The target was the 18 kDa Sin3-associated polypeptide (SAP18) of flowering plants. Its site was a patch of strands and neighbouring loops, approached by a helical minibinder of 90 residues. Nothing was tested at the bench: all structures and effects on binding here were computed predictions.

Target sequence: MNDGGPKRQGGRPLPPPPRGPPPPSSRPRLEPVDREKTCPLLLRVFTKIGSHHSMDDFSVRGKEPKDEVQIYTWKDATLRELTDLVKEVAPAARRRNAKLSFAFVFPDKNGRFKVQEVGKTLSYGTGRLDDGKALADLGFEIGDYLDVAIL

Starting binder: SKKAMLRRNLEIVRRAVEELERENDLGDEEIARAIRELERRIRRVGRRIERLPEGNRRGDRRIQRLILELIRDFTEAQAELRRIKRARAQ

Folding the sequences together gives this model.
């Protein structure tokens, strides 16, 4: 199902996912997803150069930031896997010294959206920082957006 | 074969929607309506797969797009159910 990466909204199917589950991390992780038997989820990803989007950027449904990318993935996707997908569609993320900061976007109990940082990766530097941490390990919930600051 | 792959992908979605129906233990009517619509669309896509001529690349791509649309709409229904349950737990 995931052919061609997370490059666009709608249209033809995304490429098959990367090979196998992510490498083990130093923390206990949830069991890997059987990707051949599990329906993927649609993840809405927003990117911004220099900083994360603010909570106010998400306060009105339907008026989220325009630079959205839609990714079909599973809860066992690691931040390294997501970094590689972002690099396919965001040239700034392919810069040699780029660092990516990941945040989950979700409403709090009062309905106000929060942008909560959950980890960082290097554009180049596999196995470093939070590369091995999966969405599920980081507390991802279905319906959360992903905000990516390209630093 | 491409038909076999399309059937398998659709079956994965069908099973996920069945599980979503079981998760709608609150009986929310909007979620139930969304589930019934997904089920109807799944059956329609299934019939299109069975009628698809071999080697029809445009037809293959169209059906793949319909399956992705199902996954998108399933994800949205799942997220809405989770929001409803979270709100009630507070």
């Amino acid at each position: 199902m995931n052919d061609g990466g997370p490059k666009r909204q709608g249209g033809r199917p995304l490429p098959p996912p990367p090979r196998g589950p992510p490498p083990p991390s130093s923390r206990p992780r949830l069991e890997p997803v059987d990707r051949e038997k599990t329906c993927p989820l649609l993840l809405r990803v927003f990117t911004k150069i220099g900083s994360h989007h603010s909570m106010d950027d998400f306060s009105v449904r339907g008026k989220e930031p325009k630079d959205e990318v839609q990714i079909y993935t599973w809860k066992d996707a690691t931040l390294r896997e997501l970094t590689d997908l972002v690099k396919e569609v965001a040239p700034a993320a392919r810069r040699r010294n780029a660092k990516l900061s990941f945040a989950f976007v979700f409403p709090d109990k009062n309905g106000r959206f929060k942008v909560q940082e959950v980890g960082k990766t290097l554009s180049y530097g596999t196995g470093r920082l939070d590369d091995g941490k999966a969405l599920a390990d980081l507390g991802f919930e279905i319906g959360d957006y992903l905000d990516v600051a390209i630093l | 074969s491409k038909k076999a792959m399309l059937r398998r992908n659709l079956e994965i979605v069908r099973r996920a929607v069945e599980e979503l129906e079981r998760e709608n233990d609150l009986g929310d009517e909007e979620i139930a309506r969304a589930i019934r619509e997904l089920e109807r669309r799944i059956r329609r896509v299934g019939r299109r797969i069975e009628r698809l001529p071999e080697g029809n690349r445009r037809g293959d791509r169209r059906i793949q797009r319909l399956i992705l649309e199902l996954i998108r709409d399933f994800t949205e229904a799942q997220a809405e159910l989770r929001r409803i349950k979270r709100a009630r737990a507070q």

At the start, the binder's first helix lay against the target loop from Lys37 to Cys39. Its third helix ran past target Cys39, Pro40, Tyr72, Leu42 and Ile142. Each variant was made from the running best and compared with it. All edits were in the binder.

The first variant, E23A, replaced a first-helix glutamate that had no lasting contact with the target. With this edit, the complex was predicted to form more readily, and it became the running best. Ala23 made no contact either, although the binder settled a little differently. Alanine favors helices, but the contacts did not explain the gain.

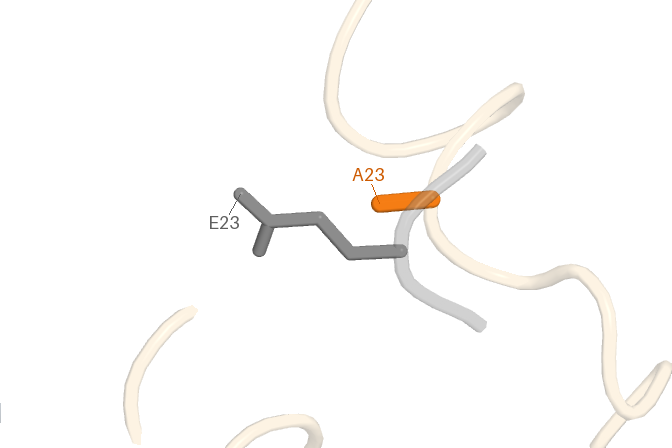
E23A, with no target residue near enough to draw; close-ups show the old side chain in gray, the new in orange and target residues in blue. In every panel, a dashed line is a polar contact in that particular model; some don't hold up in repeat predictions, and the text doesn't count them.

A4E put an acid near the start of the first helix, where Ala4 had been clear of the target. The modelled complex was likely no different from that of the running best, and the edit was dropped. Glu4 also stayed clear, which probably left its charge with little to act on.

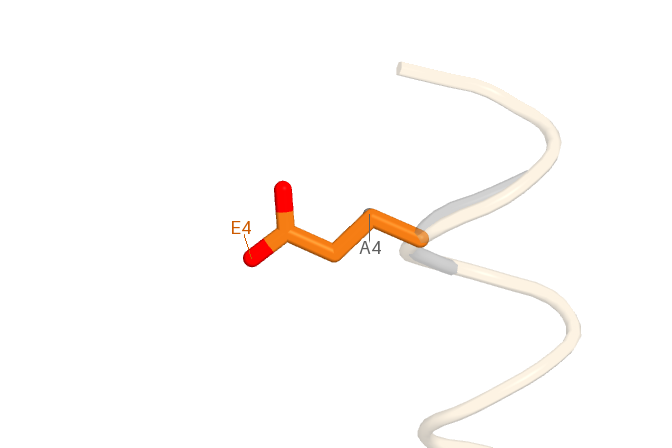
A4E, with no target residue close enough to show.

I71A shortened a third-helix isoleucine that rested against target Cys39, Pro40 and Tyr72. It was predicted to be a strongly affinity-reducing change and was discarded. The variant could not be placed on the target with confidence. The branched, nonpolar isoleucine probably filled the space between the target's loop and its aromatic ring, which a lone methyl group could not span.

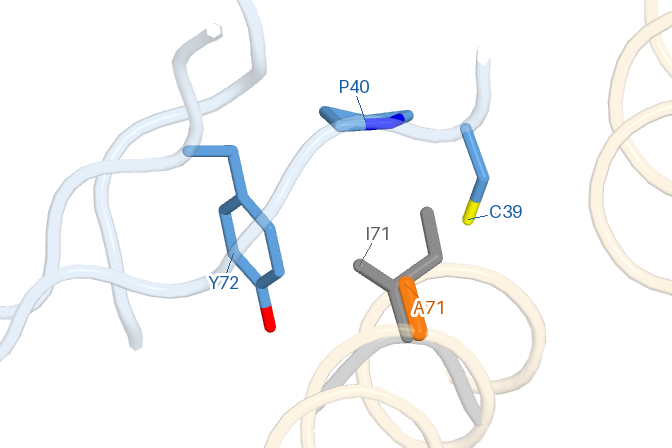
I71A, overlaid on the earlier pose beside target Cys39, Pro40 and Tyr72.

R88L exchanged an arginine at the end of the third helix, out of steady contact with the target, for leucine. When it was introduced, predicted binding stayed about the same, and Arg88 was retained. Leu88 found no partner, so its nonpolar surface apparently had nothing to cover.

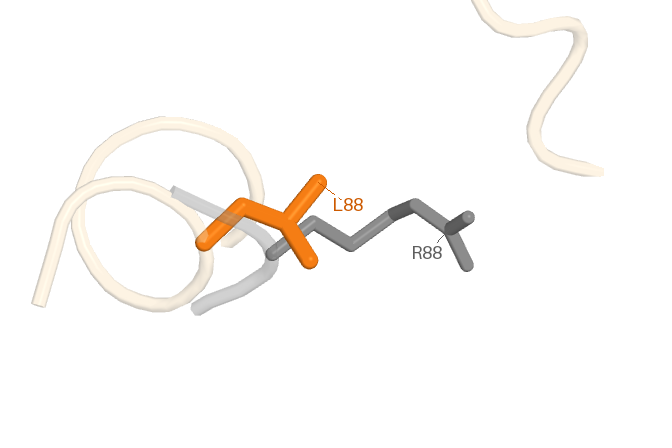
R88L, with no target residue in drawing range.

R82A removed a third-helix side chain that lay along target Glu141, at a position that hydrogen-bonded to the backbone of target Ile142. For this edit, computed binding was steady, and the running best stood. Ala82 lost those interactions and the binder moved somewhat. They evidently added little overall, perhaps because an exposed polar contact competes with water.

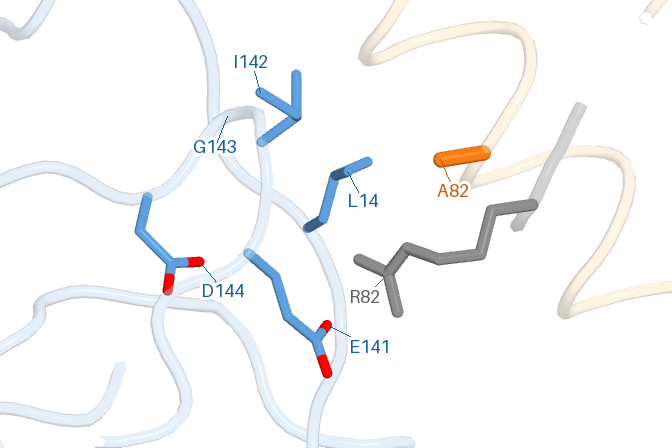
R82A, shown with target Leu14 and Glu141 through Asp144.

V13T altered a first-helix valine that only grazed target Cys39. The variant was predicted to bind less strongly than the running best and was set aside. Thr13 grazed the same cysteine from a shifted position, so the contacts offered little explanation. Trading a methyl for a hydroxyl may have been unfavorable at the edge of a nonpolar patch.

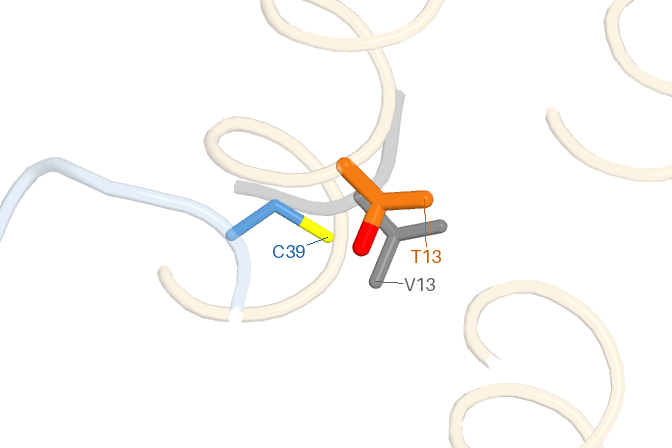
V13T beside target Cys39.

A79L enlarged a third-helix alanine that sat against target Ile142. With this edit, the complex was expected to form far less readily, and it was not kept. Leu79 instead met target Pro107, Phe113, Gly143 and Tyr145. The displaced binder gained salt bridges from Glu76 to target Arg44 and from Glu80 to target Arg61. However, its Ala16 and Phe74 left target Cys39, and its Thr75 lost a hydrogen bond to the backbone of target Leu42. The extra bulk seemed to lever the binder off its central contacts, at a cost the new ones did not repay.

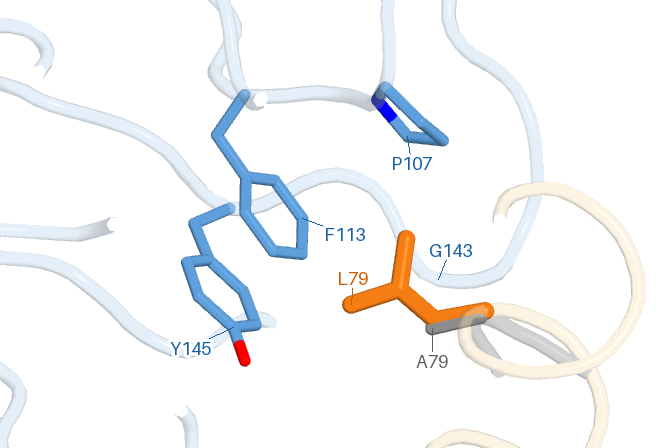
A79L with target Pro107, Phe113, Gly143 and Tyr145, the old binder overlaid on the new pose.

A79R put a long, charged side chain in place of the same alanine beside target Ile142. The modelled complex was likely looser than with the running best, so Ala79 stayed. Arg79 lay against target Gly143 instead, and the binder again moved. Both replacements suggested a shortage of room, with flexible arginine perhaps escaping the crowding more easily than leucine.

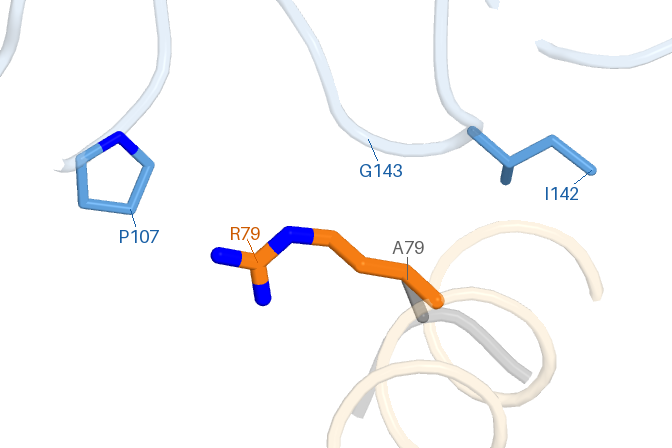
A79R near target Pro107, Ile142 and Gly143.

R65L, L68T and A79L came together in the third helix. Arg65 had no regular partner, Leu68 lay on target Tyr72 with a backbone hydrogen bond to it, and Ala79 touched target Ile142. The combination was predicted to reduce affinity sharply and was dropped. No reliable binding arrangement emerged. A79L had been very costly alone and might have sufficed, leaving the effects of the other two edits unknown.

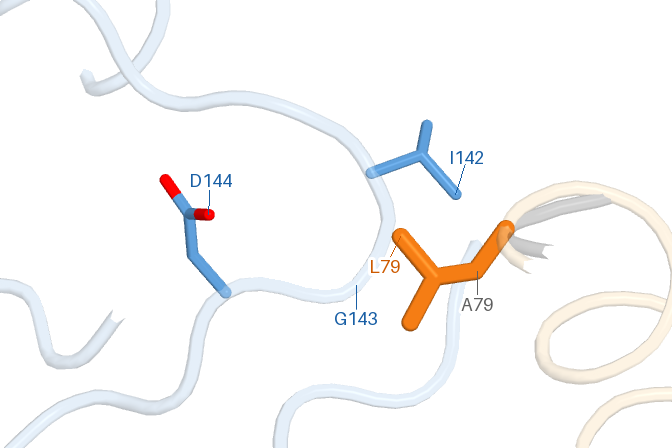
A79L from the combined variant, overlaid on the earlier pose with target Ile142, Gly143 and Asp144.

I12H replaced the first-helix isoleucine that nestled against target Lys37, Thr38 and Cys39. On its introduction, predicted binding weakened greatly, and Ile12 was retained. The variant had no dependable placement on the target. A flat, polar imidazole was probably a poor substitute for an aliphatic side chain fitted to this loop.

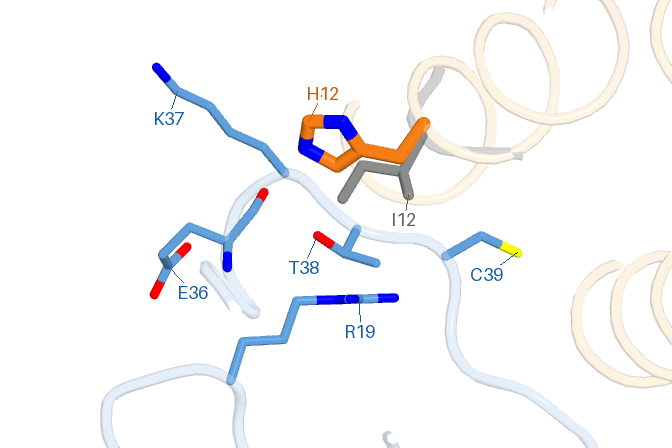
I12H, overlaid on the earlier pose with target Arg19 and Glu36 through Cys39.

E69R, Q78N and R82H were combined in the third helix. Glu69 had been free of the target, Gln78 touched target Ile142, and Arg82 engaged target Glu141 and the Ile142 backbone. For this set, computed binding was lower, and none was carried forward. Arg69 stayed free, while Asn78 and His82 both touched Ile142. As the binder moved, its Ala79 left Ile142, its Asn9 and Leu68 reached target Leu14, and its Gln64 reached target Pro13. A poorer fit around Ile142 was plausible, but no single edit could be blamed.

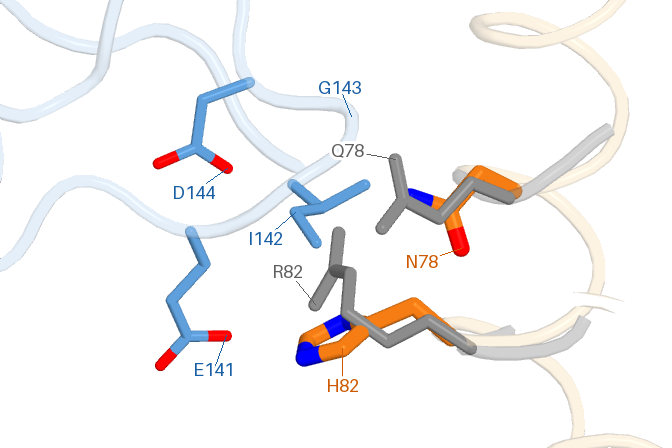
R82H and Q78N with target Glu141 through Asp144.

A16D placed an acid in the first helix, where Ala16 sat against target Cys39. The variant was predicted to bind far less strongly than the running best and was discarded. Its position on the target became uncertain. Aspartate probably crowded this close approach and forced a charge against a surface unable to replace its surrounding water.

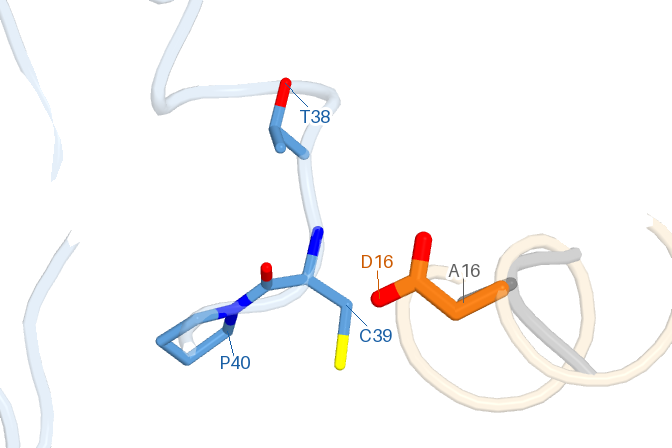
A16D, overlaid on the earlier pose beside target Thr38, Cys39 and Pro40.

L68H changed the leucine that lay on target Tyr72 and bonded to it through the backbone. With this edit, the complex was predicted to form less readily, and Leu68 stayed. His68 preserved both interactions, so no lost contact explained the result. Leucine may simply have made a better nonpolar cover for the tyrosine ring.

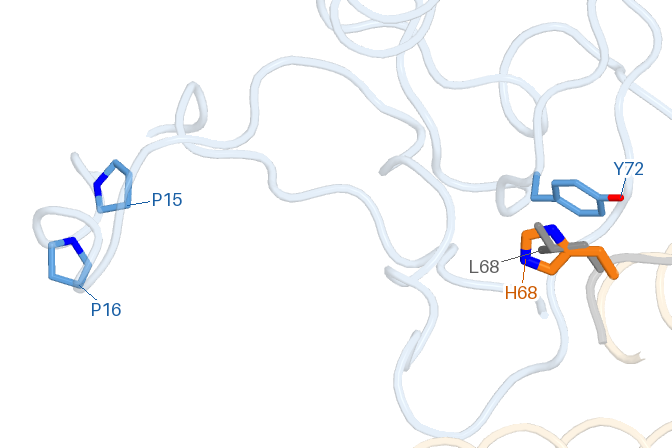
L68H with target Pro15, Pro16 and Tyr72.

N9D, I71W and R72F were made together. Asn9 in the first helix had no steady partner, Ile71 met target Cys39, Pro40 and Tyr72, and Arg72 lay along target Leu42. The modelled complex was likely much looser than with the running best, and the set was dropped. No trustworthy arrangement was found. Tryptophan may have overfilled the space that alanine had underfilled at position 71, but the edits were not separated.

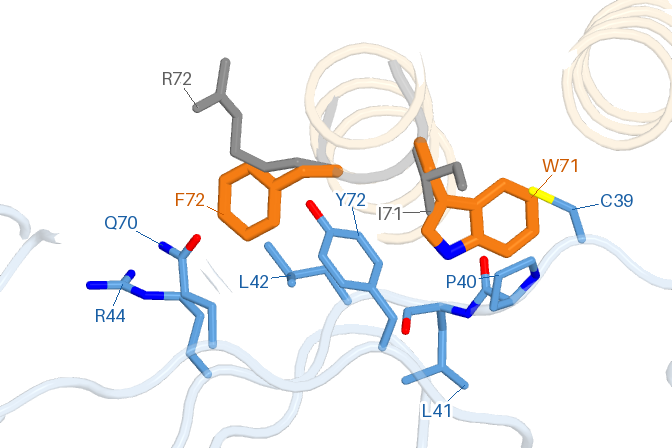
I71W and R72F, overlaid on the earlier pose with target Cys39 through Leu42, Arg44, Gln70 and Tyr72.

A16G removed the methyl group with which Ala16 touched target Cys39. It was predicted to be an affinity-enhancing change and joined E23A in the running best. Gly16 only brushed the cysteine, but the binder resettled so that its Val13 pressed against Cys39 and its Thr75 reached target Ile142. Although glycine usually destabilizes a helix, here it seemed to allow a closer fit, consistent with the trouble caused by aspartate.

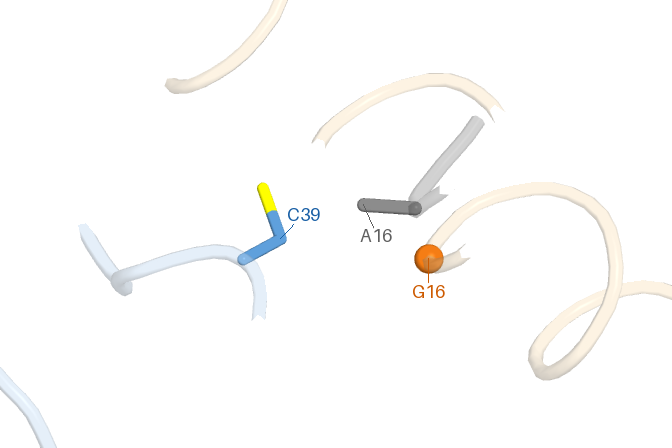
A16G beside target Cys39.

L26I, F74N and R86K came next. Leu26 lay in a loop out of contact with the target, while in the third helix Phe74 rested on target Cys39 and Arg86 formed a salt bridge with target Glu141. When they were introduced, predicted binding improved, and all three entered the running best. Ile26 remained out of contact, Asn74 only skimmed Cys39, and Lys86 kept the salt bridge. The binder adjusted, bringing its Arg15 against target Lys37 and easing its Val13 off Cys39. Less bulk near the cysteine may have helped, but the gain belonged to the set as a whole.

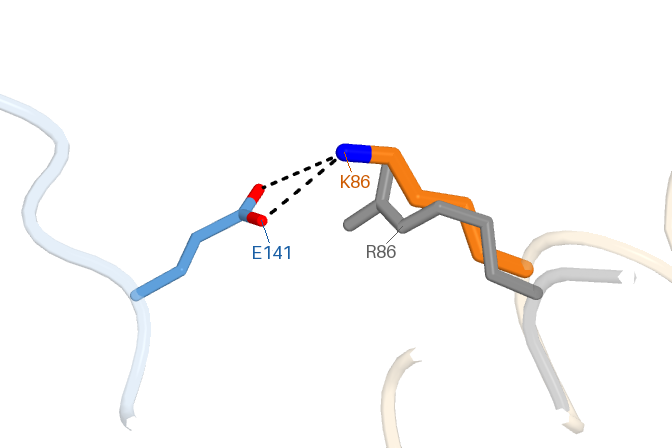
R86K with target Glu141.

G16F, L68K and A79S altered residues on both interface helices. Gly16 brushed target Cys39, Leu68 lay on target Tyr72, and Ala79 lightly touched target Ile142 and Gly143. For this combination, computed binding was far lower, and it was not kept. The binder adopted a different orientation, with Phe16 against target Thr38, Cys39 and Pro40. Lys68 only grazed target Leu42 and Tyr72, and Ser79 had no lasting contact. Bulk at 16 and polarity at 68 both fitted earlier losses, though neither was isolated here.

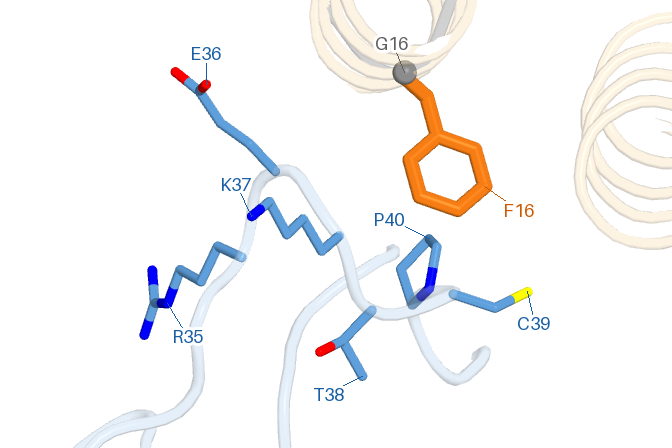
G16F with target Arg35 through Pro40, the old binder overlaid on the new pose.

The best design overall carried A16G, E23A, L26I, F74N and R86K. It was predicted to bind far better than the starting binder, with a confidently modelled interface.

Final binder: SKKAMLRRNLEIVRRGVEELERANDIGDEEIARAIRELERRIRRVGRRIERLPEGNRRGDRRIQRLILELIRDNTEAQAELRRIKKARAQ

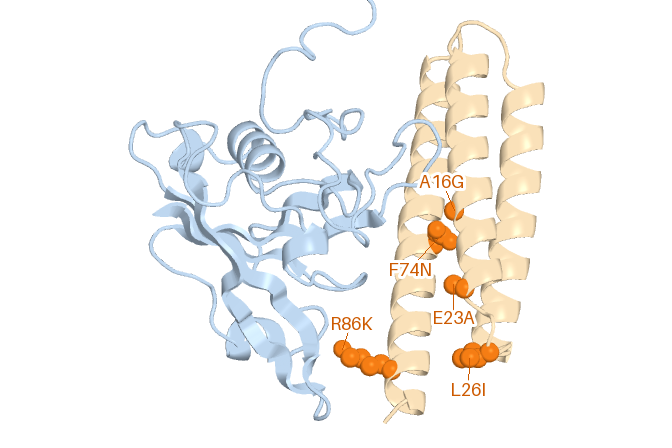
The final complex, with the target in pale blue, the binder in pale orange and side chains changed from the start as orange spheres.

The predictions favored a close, largely nonpolar fit around target Cys39, Pro40 and Tyr72. The binder needed branched aliphatic side chains there: Ile12 against the Cys39 loop, Ile71 between that loop and Tyr72, and Leu68 on the tyrosine. Valine was preferred to threonine at 13. Binder Thr75 lay against target Leu41, Leu42 and Ile142 and hydrogen-bonded to the Leu42 backbone, with binder Arg72 and Gln78 alongside, though none of these was edited alone. Toward the edge, a basic residue at 86 paired with target Glu141, whereas binder Arg82 appeared dispensable.

Small residues were favored at the tight approaches, glycine at binder position 16 and alanine at 79. The changes to avoid were bulk or charge at those positions, shrinking Ile71, histidine at 12 or 68, and new peripheral contacts gained at the expense of those with target Cys39 and Leu42.